Interviewer: What surface does this minibinder cover on the arsenical resistance operon repressor ArsD?

The target sequence is MADEKVLVEVFDGKAVAIGCGCSAPCGSDEGCGADISWKEATEKLACDLSRTYGEKVEVKYVDTREKGIKAYPMIQRLAEVGYPFPIISIGGKPRLAGAIDVEQIQSMLDEVLSA

The starting binder is SMSEEEKEEAKKLLKKIIEIFEEAKKEGYSYRDILNIEAYFEKLVEKVAEEADDEELEELVKKFRELVEEMRKR

Predicted starting complex, target first:
């Protein structure tokens, strides 16, 4: 069935540190080797995954600042305890945070697709 | 040593983290499925374990570590 695609969602947003007052240091964006936005990195991820999986995988970028994080309760909870964006969901389950790791994403997709 | 304010903030954070891990366990997440939360909060957990003289914080740290170990076995 051509309709059964595995959805990879890359959630972007503003980190929320609640309760501890500890958060990722501000101003590390330029010094940490993150030269492109997560939106652009997601577009690159989509291209890479399309080359490997074709129509079996769909990649979406979700900006929680625009869509309201309440629509994604588990993403909201992860962000509230300090998980760094981006948070990556595969098949509707949050699986990764903090970076777009193509190799880990591919490993998880292989498991899902072989089921 | 930790101030009373720091202790209360740490309790709130650890309770939320534990809730996330407990829900993940119920939904069948494996350790590979859980985000790298232990590495992210490692400094907080060690500070609490070494400096806190608060029984509730010690209990929360113990519970957090137990949940992480359970998730690693999956």
């Amino acid at each position: 069935m051509a309709d059964e695609k595995v959805l990879v969602e890359v959630f972007d947003g503003k980190a929320v540190a609640i309760g501890c007052g500890c958060s990722a240091p501000c101003g590390s964006d330029e010094g940490c080797g993150a030269d492109i936005s997560w939106k652009e990195a997601t577009e690159k991820l989509a291209c890479d995954l399309s080359r490997t999986y074709g129509e079996k995988v769909e990649v979406k970028y979700v900006d929680t600042r625009e869509k309201g994080i309440k629509a994604y309760p588990m993403i909201q909870r992860l962000a509230e305890v300090g998980y760094p964006f981006p948070i990556i969901s595969i098949g509707g389950k949050p699986r990764l945070a903090g970076a777009i790791d193509v190799e880990q994403i591919q490993s998880m997709l292989d498991e899902v697709l072989s089921a | 040593s930790m101030s009373e304010e720091e202790k209360e903030e740490a309790k709130k954070l650890l309770k939320k983290i534990i809730e996330i891990f407990e829900e993940a366990k119920k939904e069948g997440y494996s350790y590979r499925d859980i985000l790298n939360i232990e590495a992210y909060f490692e400094k907080l957990v060690e500070k609490v374990a070494e400096e806190a003289d608060d029984e509730e914080l010690e209990e929360l740290v113990k519970k957090f570590r137990e949940l992480v170990e359970e998730m690693r076995k999956r």

Designer: It covers a target helix bearing R77, L78 and V81, the loop from G82 to P84, and a strand from K93 to L96. The binder meets these with its first two helices and their connecting loop. All structures and outcomes here are computed predictions, not measurements.

Interviewer: The first step mutates the binder from Y to W at position 29 and N to H at position 36. What happens?

Designer: Predicted binding is much stronger, and both mutations enter the running best. In the binder's loop, Y29 rested against target K93, while the larger W also reaches M74 and P94. On the second helix, N36 grazed target Y83, whereas H lies against R95 and L96. Fuller coverage of the strand may explain the gain, though neither mutation can be credited alone.

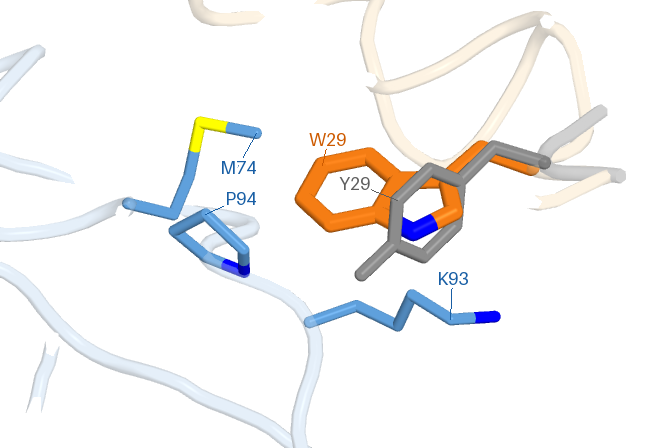
Y to W at position 29, old side chain gray and new orange, with target M74, K93 and P94 in blue. Here and below, any dashes link polar atoms that lie close in one sampled model; the text follows the consensus of the predictions, so the two can differ.

Interviewer: What about H to D at position 36 and Y to H at position 40?

Designer: That is predicted to bind worse, so neither stays. D36 loses target L96, and H40, further along the second helix, keeps target Y83 but loses P84 and a hydrogen bond to the G82 backbone. The smaller side chains probably cover less surface.

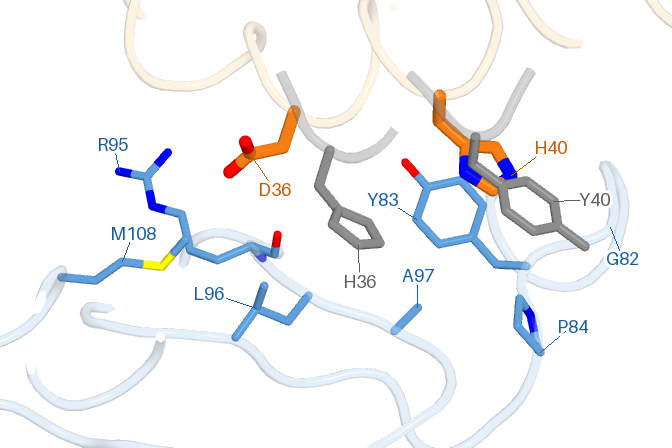
H to D at position 36 and Y to H at position 40, with target Y83, P84 and L96.

Interviewer: And E to D at position 19, E to K at position 23 and W to Y at position 29?

Designer: Predicted binding is far weaker, with no reliable placement of the binder. Shrinking W29 may forfeit its reach, and K23 on the first helix could repel target R77.

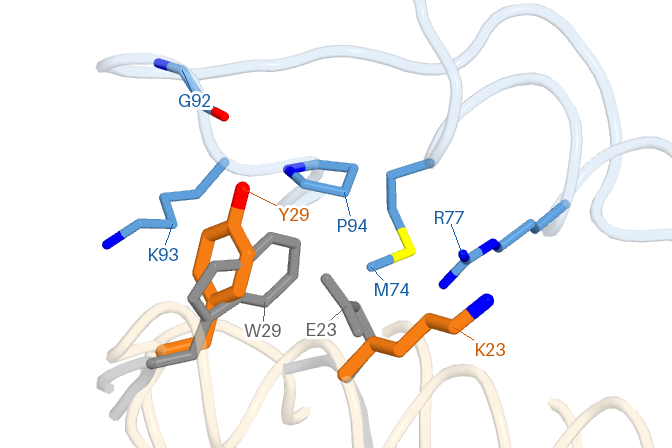
W to Y at position 29 and E to K at position 23, with target M74, R77 and P94.

Interviewer: Next come L to E at position 13, E to D at position 23 and I to V at position 37.

Designer: This is predicted to bind much worse, and its pose is uncertain. L13 touched target V81, and I37 met target L78 and Y83. Adding charge and trimming a side chain plausibly spoil that hydrophobic fit.

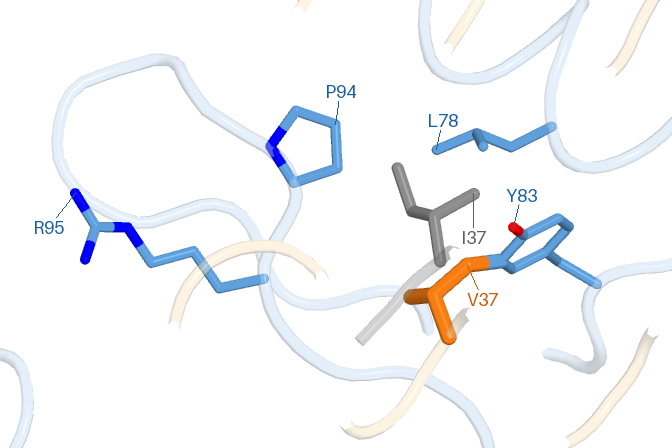
I to V at position 37, with target L78 and Y83.

Interviewer: How about L to Y at position 13, I to F at position 17, D to Q at position 33 and F to L at position 41?

Designer: Predicted binding is much weaker, and no dependable complex emerges. Binder positions 13, 17 and 41 surrounded target V81, so reshaping them together may disrupt its seat. Neutral Q also cannot replace D33's salt bridges to target K93 and R95.

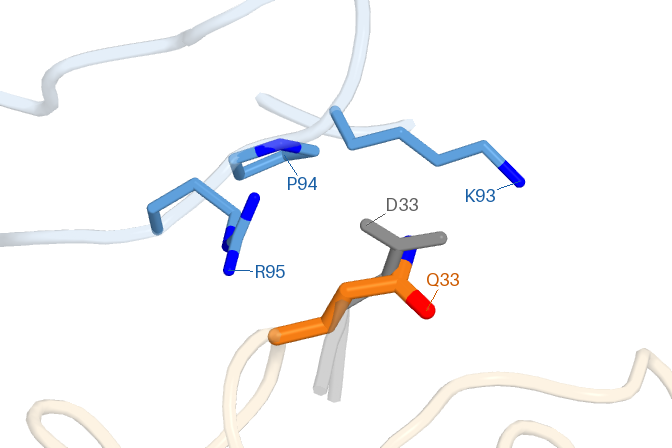
D to Q at position 33, with target K93, P94 and R95.

Interviewer: What comes of E to Y at position 23 with F to L at position 41?

Designer: The pair is predicted to bind far worse. Y23 keeps target M74 and adds R77, but position 41 trades target V81 for Y83. Binder H36 and Y40 also lose target L96 and P84, respectively, suggesting a poorer fit along the second helix.

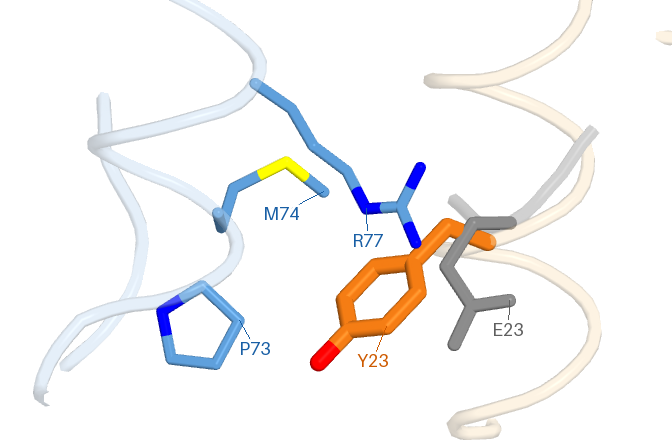
E to Y at position 23, with target M74 and R77.

Interviewer: And E to R at position 23, D to E at position 33 and F to M at position 41?

Designer: Predicted binding is far weaker, without a trustworthy pose to explain it. R23 might repel target R77, and flexible M may cover target V81 less well than a ring.

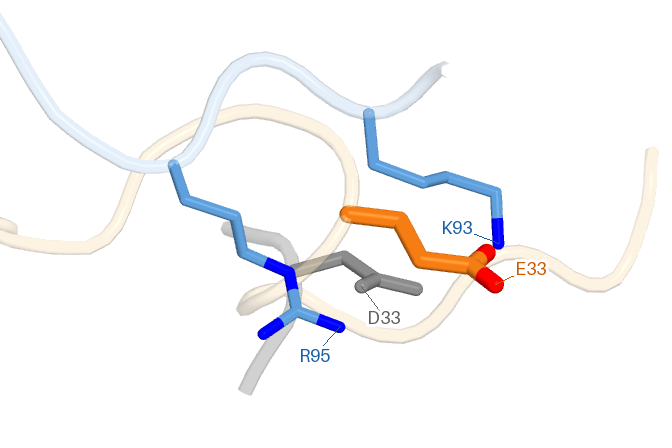
D to E at position 33, with target K93 and R95.

Interviewer: Now take E to S at position 19, E to D at position 23 and K to R at position 47.

Designer: This is predicted to bind better and becomes the running best. E19 only brushed target R77, and E23 lay against target M74. Now S19 hydrogen bonds to that arginine and D23 forms a salt bridge with it, so shorter side chains seem to suit it. Position 47 has no lasting contact either way.

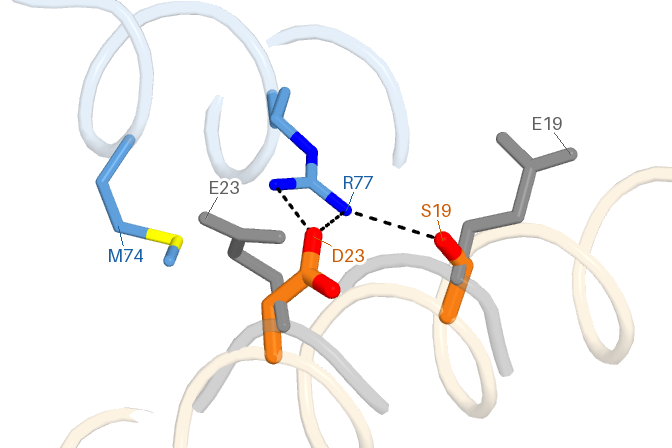
E to D at position 23 and E to S at position 19, with target M74 and R77.

Interviewer: What about D to E at position 33 and K to R at position 43?

Designer: Predicted binding is about the same, so neither is kept. E33 retains the salt bridge to target K93 but merely touches R95, while position 43 stays off the interface. Contacts gained and lost elsewhere may balance out.

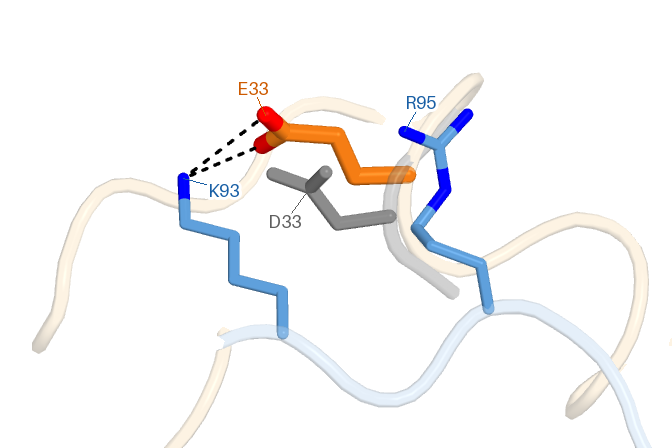
D to E at position 33, with target K93 and R95.

Interviewer: And D to N at position 33 with F to Q at position 41?

Designer: Predicted binding is much weaker. The binder shifts, N33 loses the salt bridges, and binder R32 loses its own to target E111. Q41 hydrogen bonds to the backbone of target V81, apparently a poor exchange for hydrophobic contact.

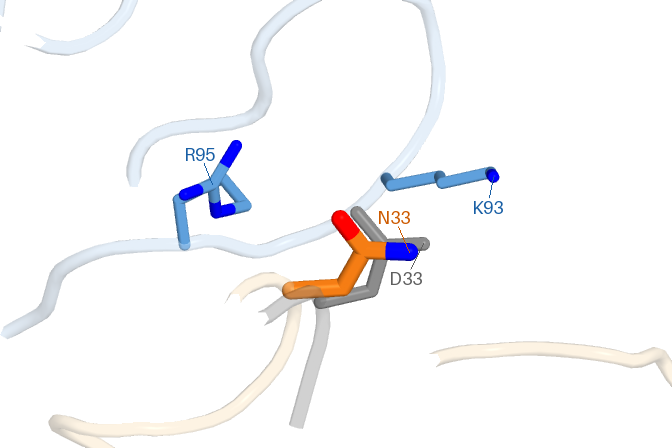
D to N at position 33, with target K93 and R95.

Interviewer: How do K to E at position 16 and H to D at position 36 fare?

Designer: The variant is predicted to bind far worse. In a shifted pose, E16 pairs with target R77 but sits near the like charge of E80. D36 leaves target R95 and L96 and only skims Y83. Both repulsion and lost strand contact could contribute.

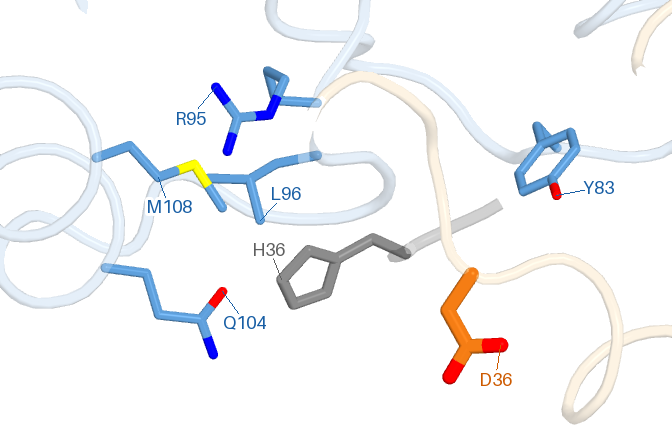
H to D at position 36, with target Y83, R95 and L96.

Interviewer: Next are W to F at position 29 and V to A at position 45.

Designer: Predicted binding is far weaker, and the placement is unreliable. F may be too small to span target M74, K93 and P94. V45 had no stable target contact, but could support the binder's fold.

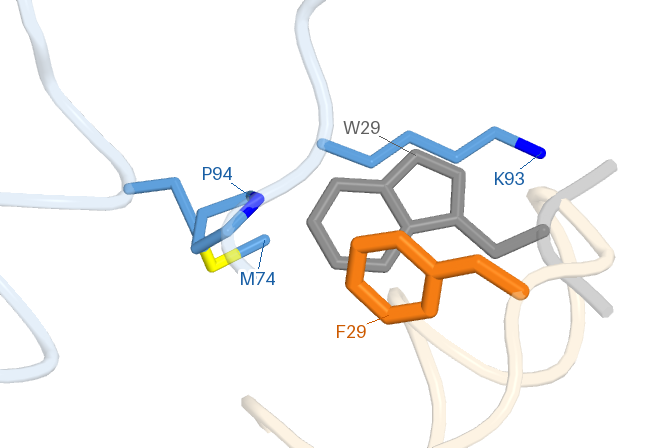
W to F at position 29, with target M74, K93 and P94.

Interviewer: What of E to A at position 8, A to M at position 24, D to E at position 33 and E to R at position 59?

Designer: Predicted binding is stronger, and all four join the running best. M24 newly grazes target M74, while E33 keeps the bridge to target K93 and swaps the one to R95 for a backbone hydrogen bond. H36 loses target R95 but hydrogen bonds to Q104, and W29 loses target M74. Positions 8 and 59 lie outside the interface, and E33 brought no gain in earlier combinations, so the cause is unclear.

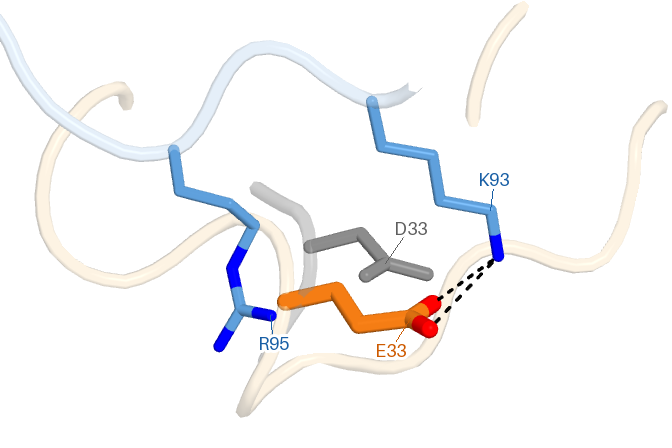
D to E at position 33, with target K93 and R95.

Interviewer: And K to R at position 15, L to A at position 35, Y to H at position 40 and L to V at position 44?

Designer: Predicted binding hardly changes, and the running best stands. H40 loses the hydrogen bond to target G82 but still meets Y83 and P84, which may suffice. The other positions make no persistent target contact.

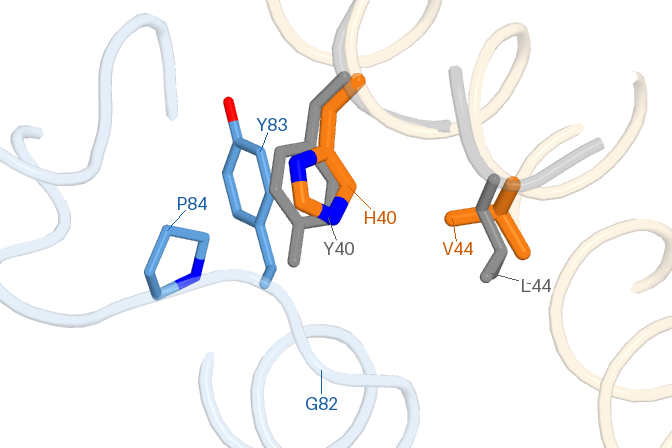
Y to H at position 40 and L to V at position 44, with target G82, Y83 and P84.

Interviewer: Consider S to W at position 19, I to W at position 20, D to E at position 23 and H to S at position 36.

Designer: That is predicted to bind much worse, with no credible pose. Bulky tryptophans may crowd target M74, R77 and L78, where I20 fitted, and S36 is probably too short for target L96 and Q104.

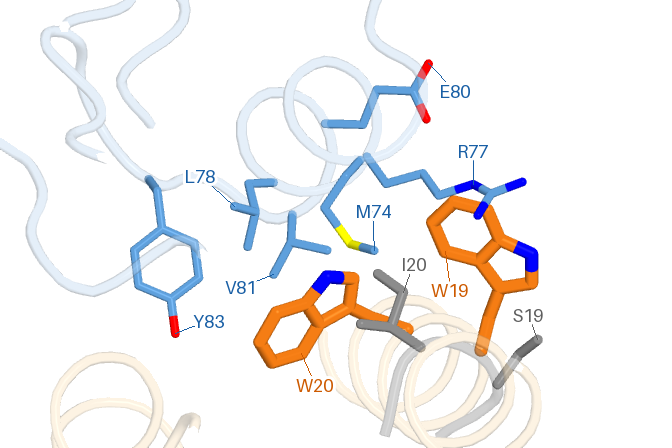
I to W at position 20 and S to W at position 19, with target M74, R77 and L78.

Interviewer: What about L to F at position 13, E to A at position 33, H to L at position 36 and Y to M at position 40?

Designer: Predicted binding is far weaker, and the arrangement is uncertain. These nonpolar side chains cannot recreate the salt bridge to target K93 or the hydrogen bonds to Q104 and G82, which may be part of the reason.

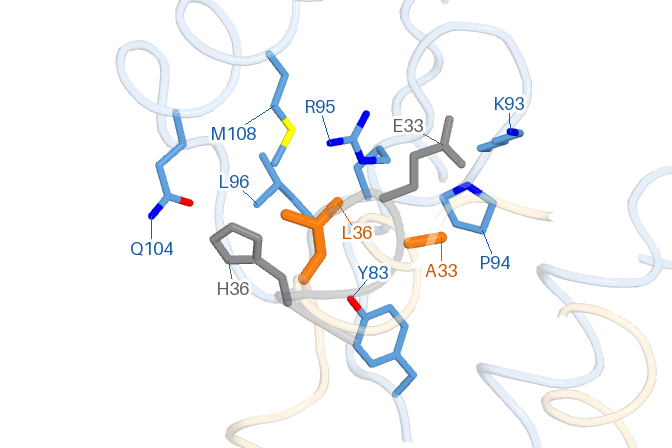
E to A at position 33 and H to L at position 36, with target K93, L96 and Q104.

Interviewer: And Y to F at position 40 with E to L at position 51?

Designer: Predicted binding is essentially unchanged, and neither is adopted. F40 still covers target G82, Y83 and P84, so tyrosine's hydrogen bond looks dispensable. Position 51 stays off the interface.

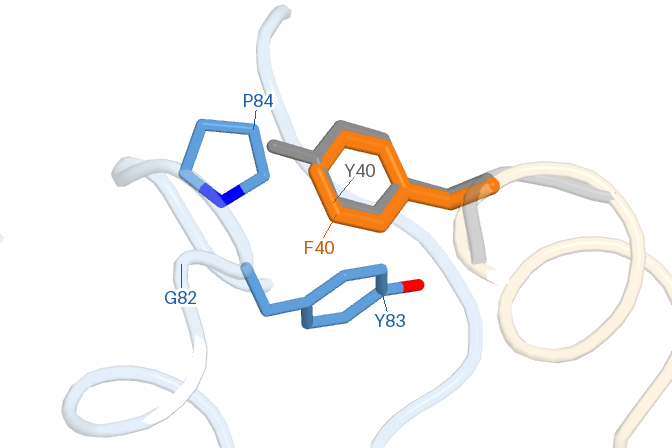
Y to F at position 40, with target G82, Y83 and P84.

Interviewer: What if Y to F at position 40 comes with K to R at position 15?

Designer: It is predicted to bind about equally well, leaving the running best in place. The ring covers the same target loop, and R15 adds no lasting contact.

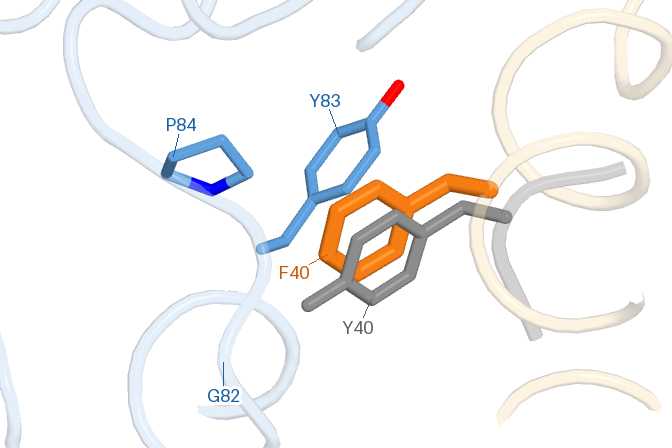
Y to F at position 40, with target G82, Y83 and P84.

Interviewer: How about S to H at position 19 and I to Q at position 20?

Designer: Predicted binding is much weaker, with no convincing complex. Polar Q probably suits target M74 and L78 poorly, and H may not reproduce S19's hydrogen bond to target R77.

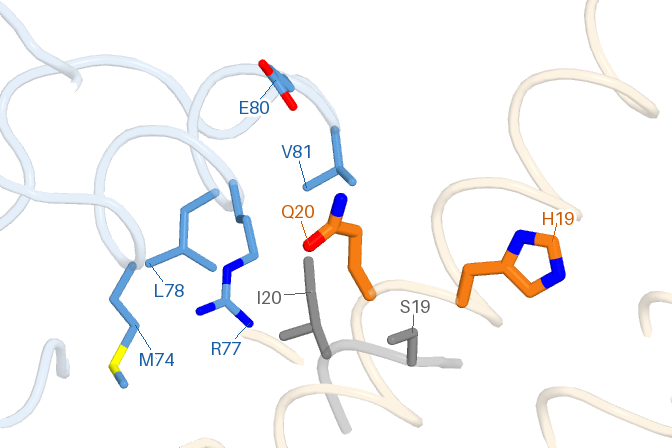
I to Q at position 20 and S to H at position 19, with target M74, R77 and L78.

Interviewer: Which design is best overall?

Designer: The one carrying A8, S19, D23, M24, W29, E33, H36, R47 and R59, which is predicted to bind far better than the start.

Its sequence is SMSEEEKAEAKKLLKKIISIFEDMKKEGWSYREILHIEAYFEKLVERVAEEADDEELERLVKKFRELVEEMRKR

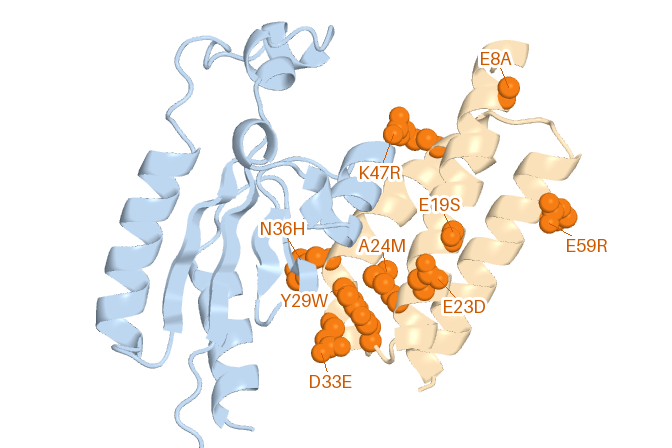
The final complex, target pale blue and binder pale orange, with side chains that differ from the start as orange spheres.

Interviewer: So what does this target want from a binder?

Designer: The predictions favor hydrophobic binder residues L13, I17, I20, I37 and F41 around target L78, V81 and Y83, with short, polar S19 and D23 facing target R77. They favor W29 against target K93 and P94, an acid at position 33 for target K93, R32 for target E111, and H36 beside target L96 and Q104. At position 40, a ring seems enough, whether Y, F or H.

Since mutations came in groups, the warnings are inferences: avoid a smaller ring at binder position 29, positive charge at 23, a neutral residue at 33, an acid at 36, and replacing L13, I20 or F41.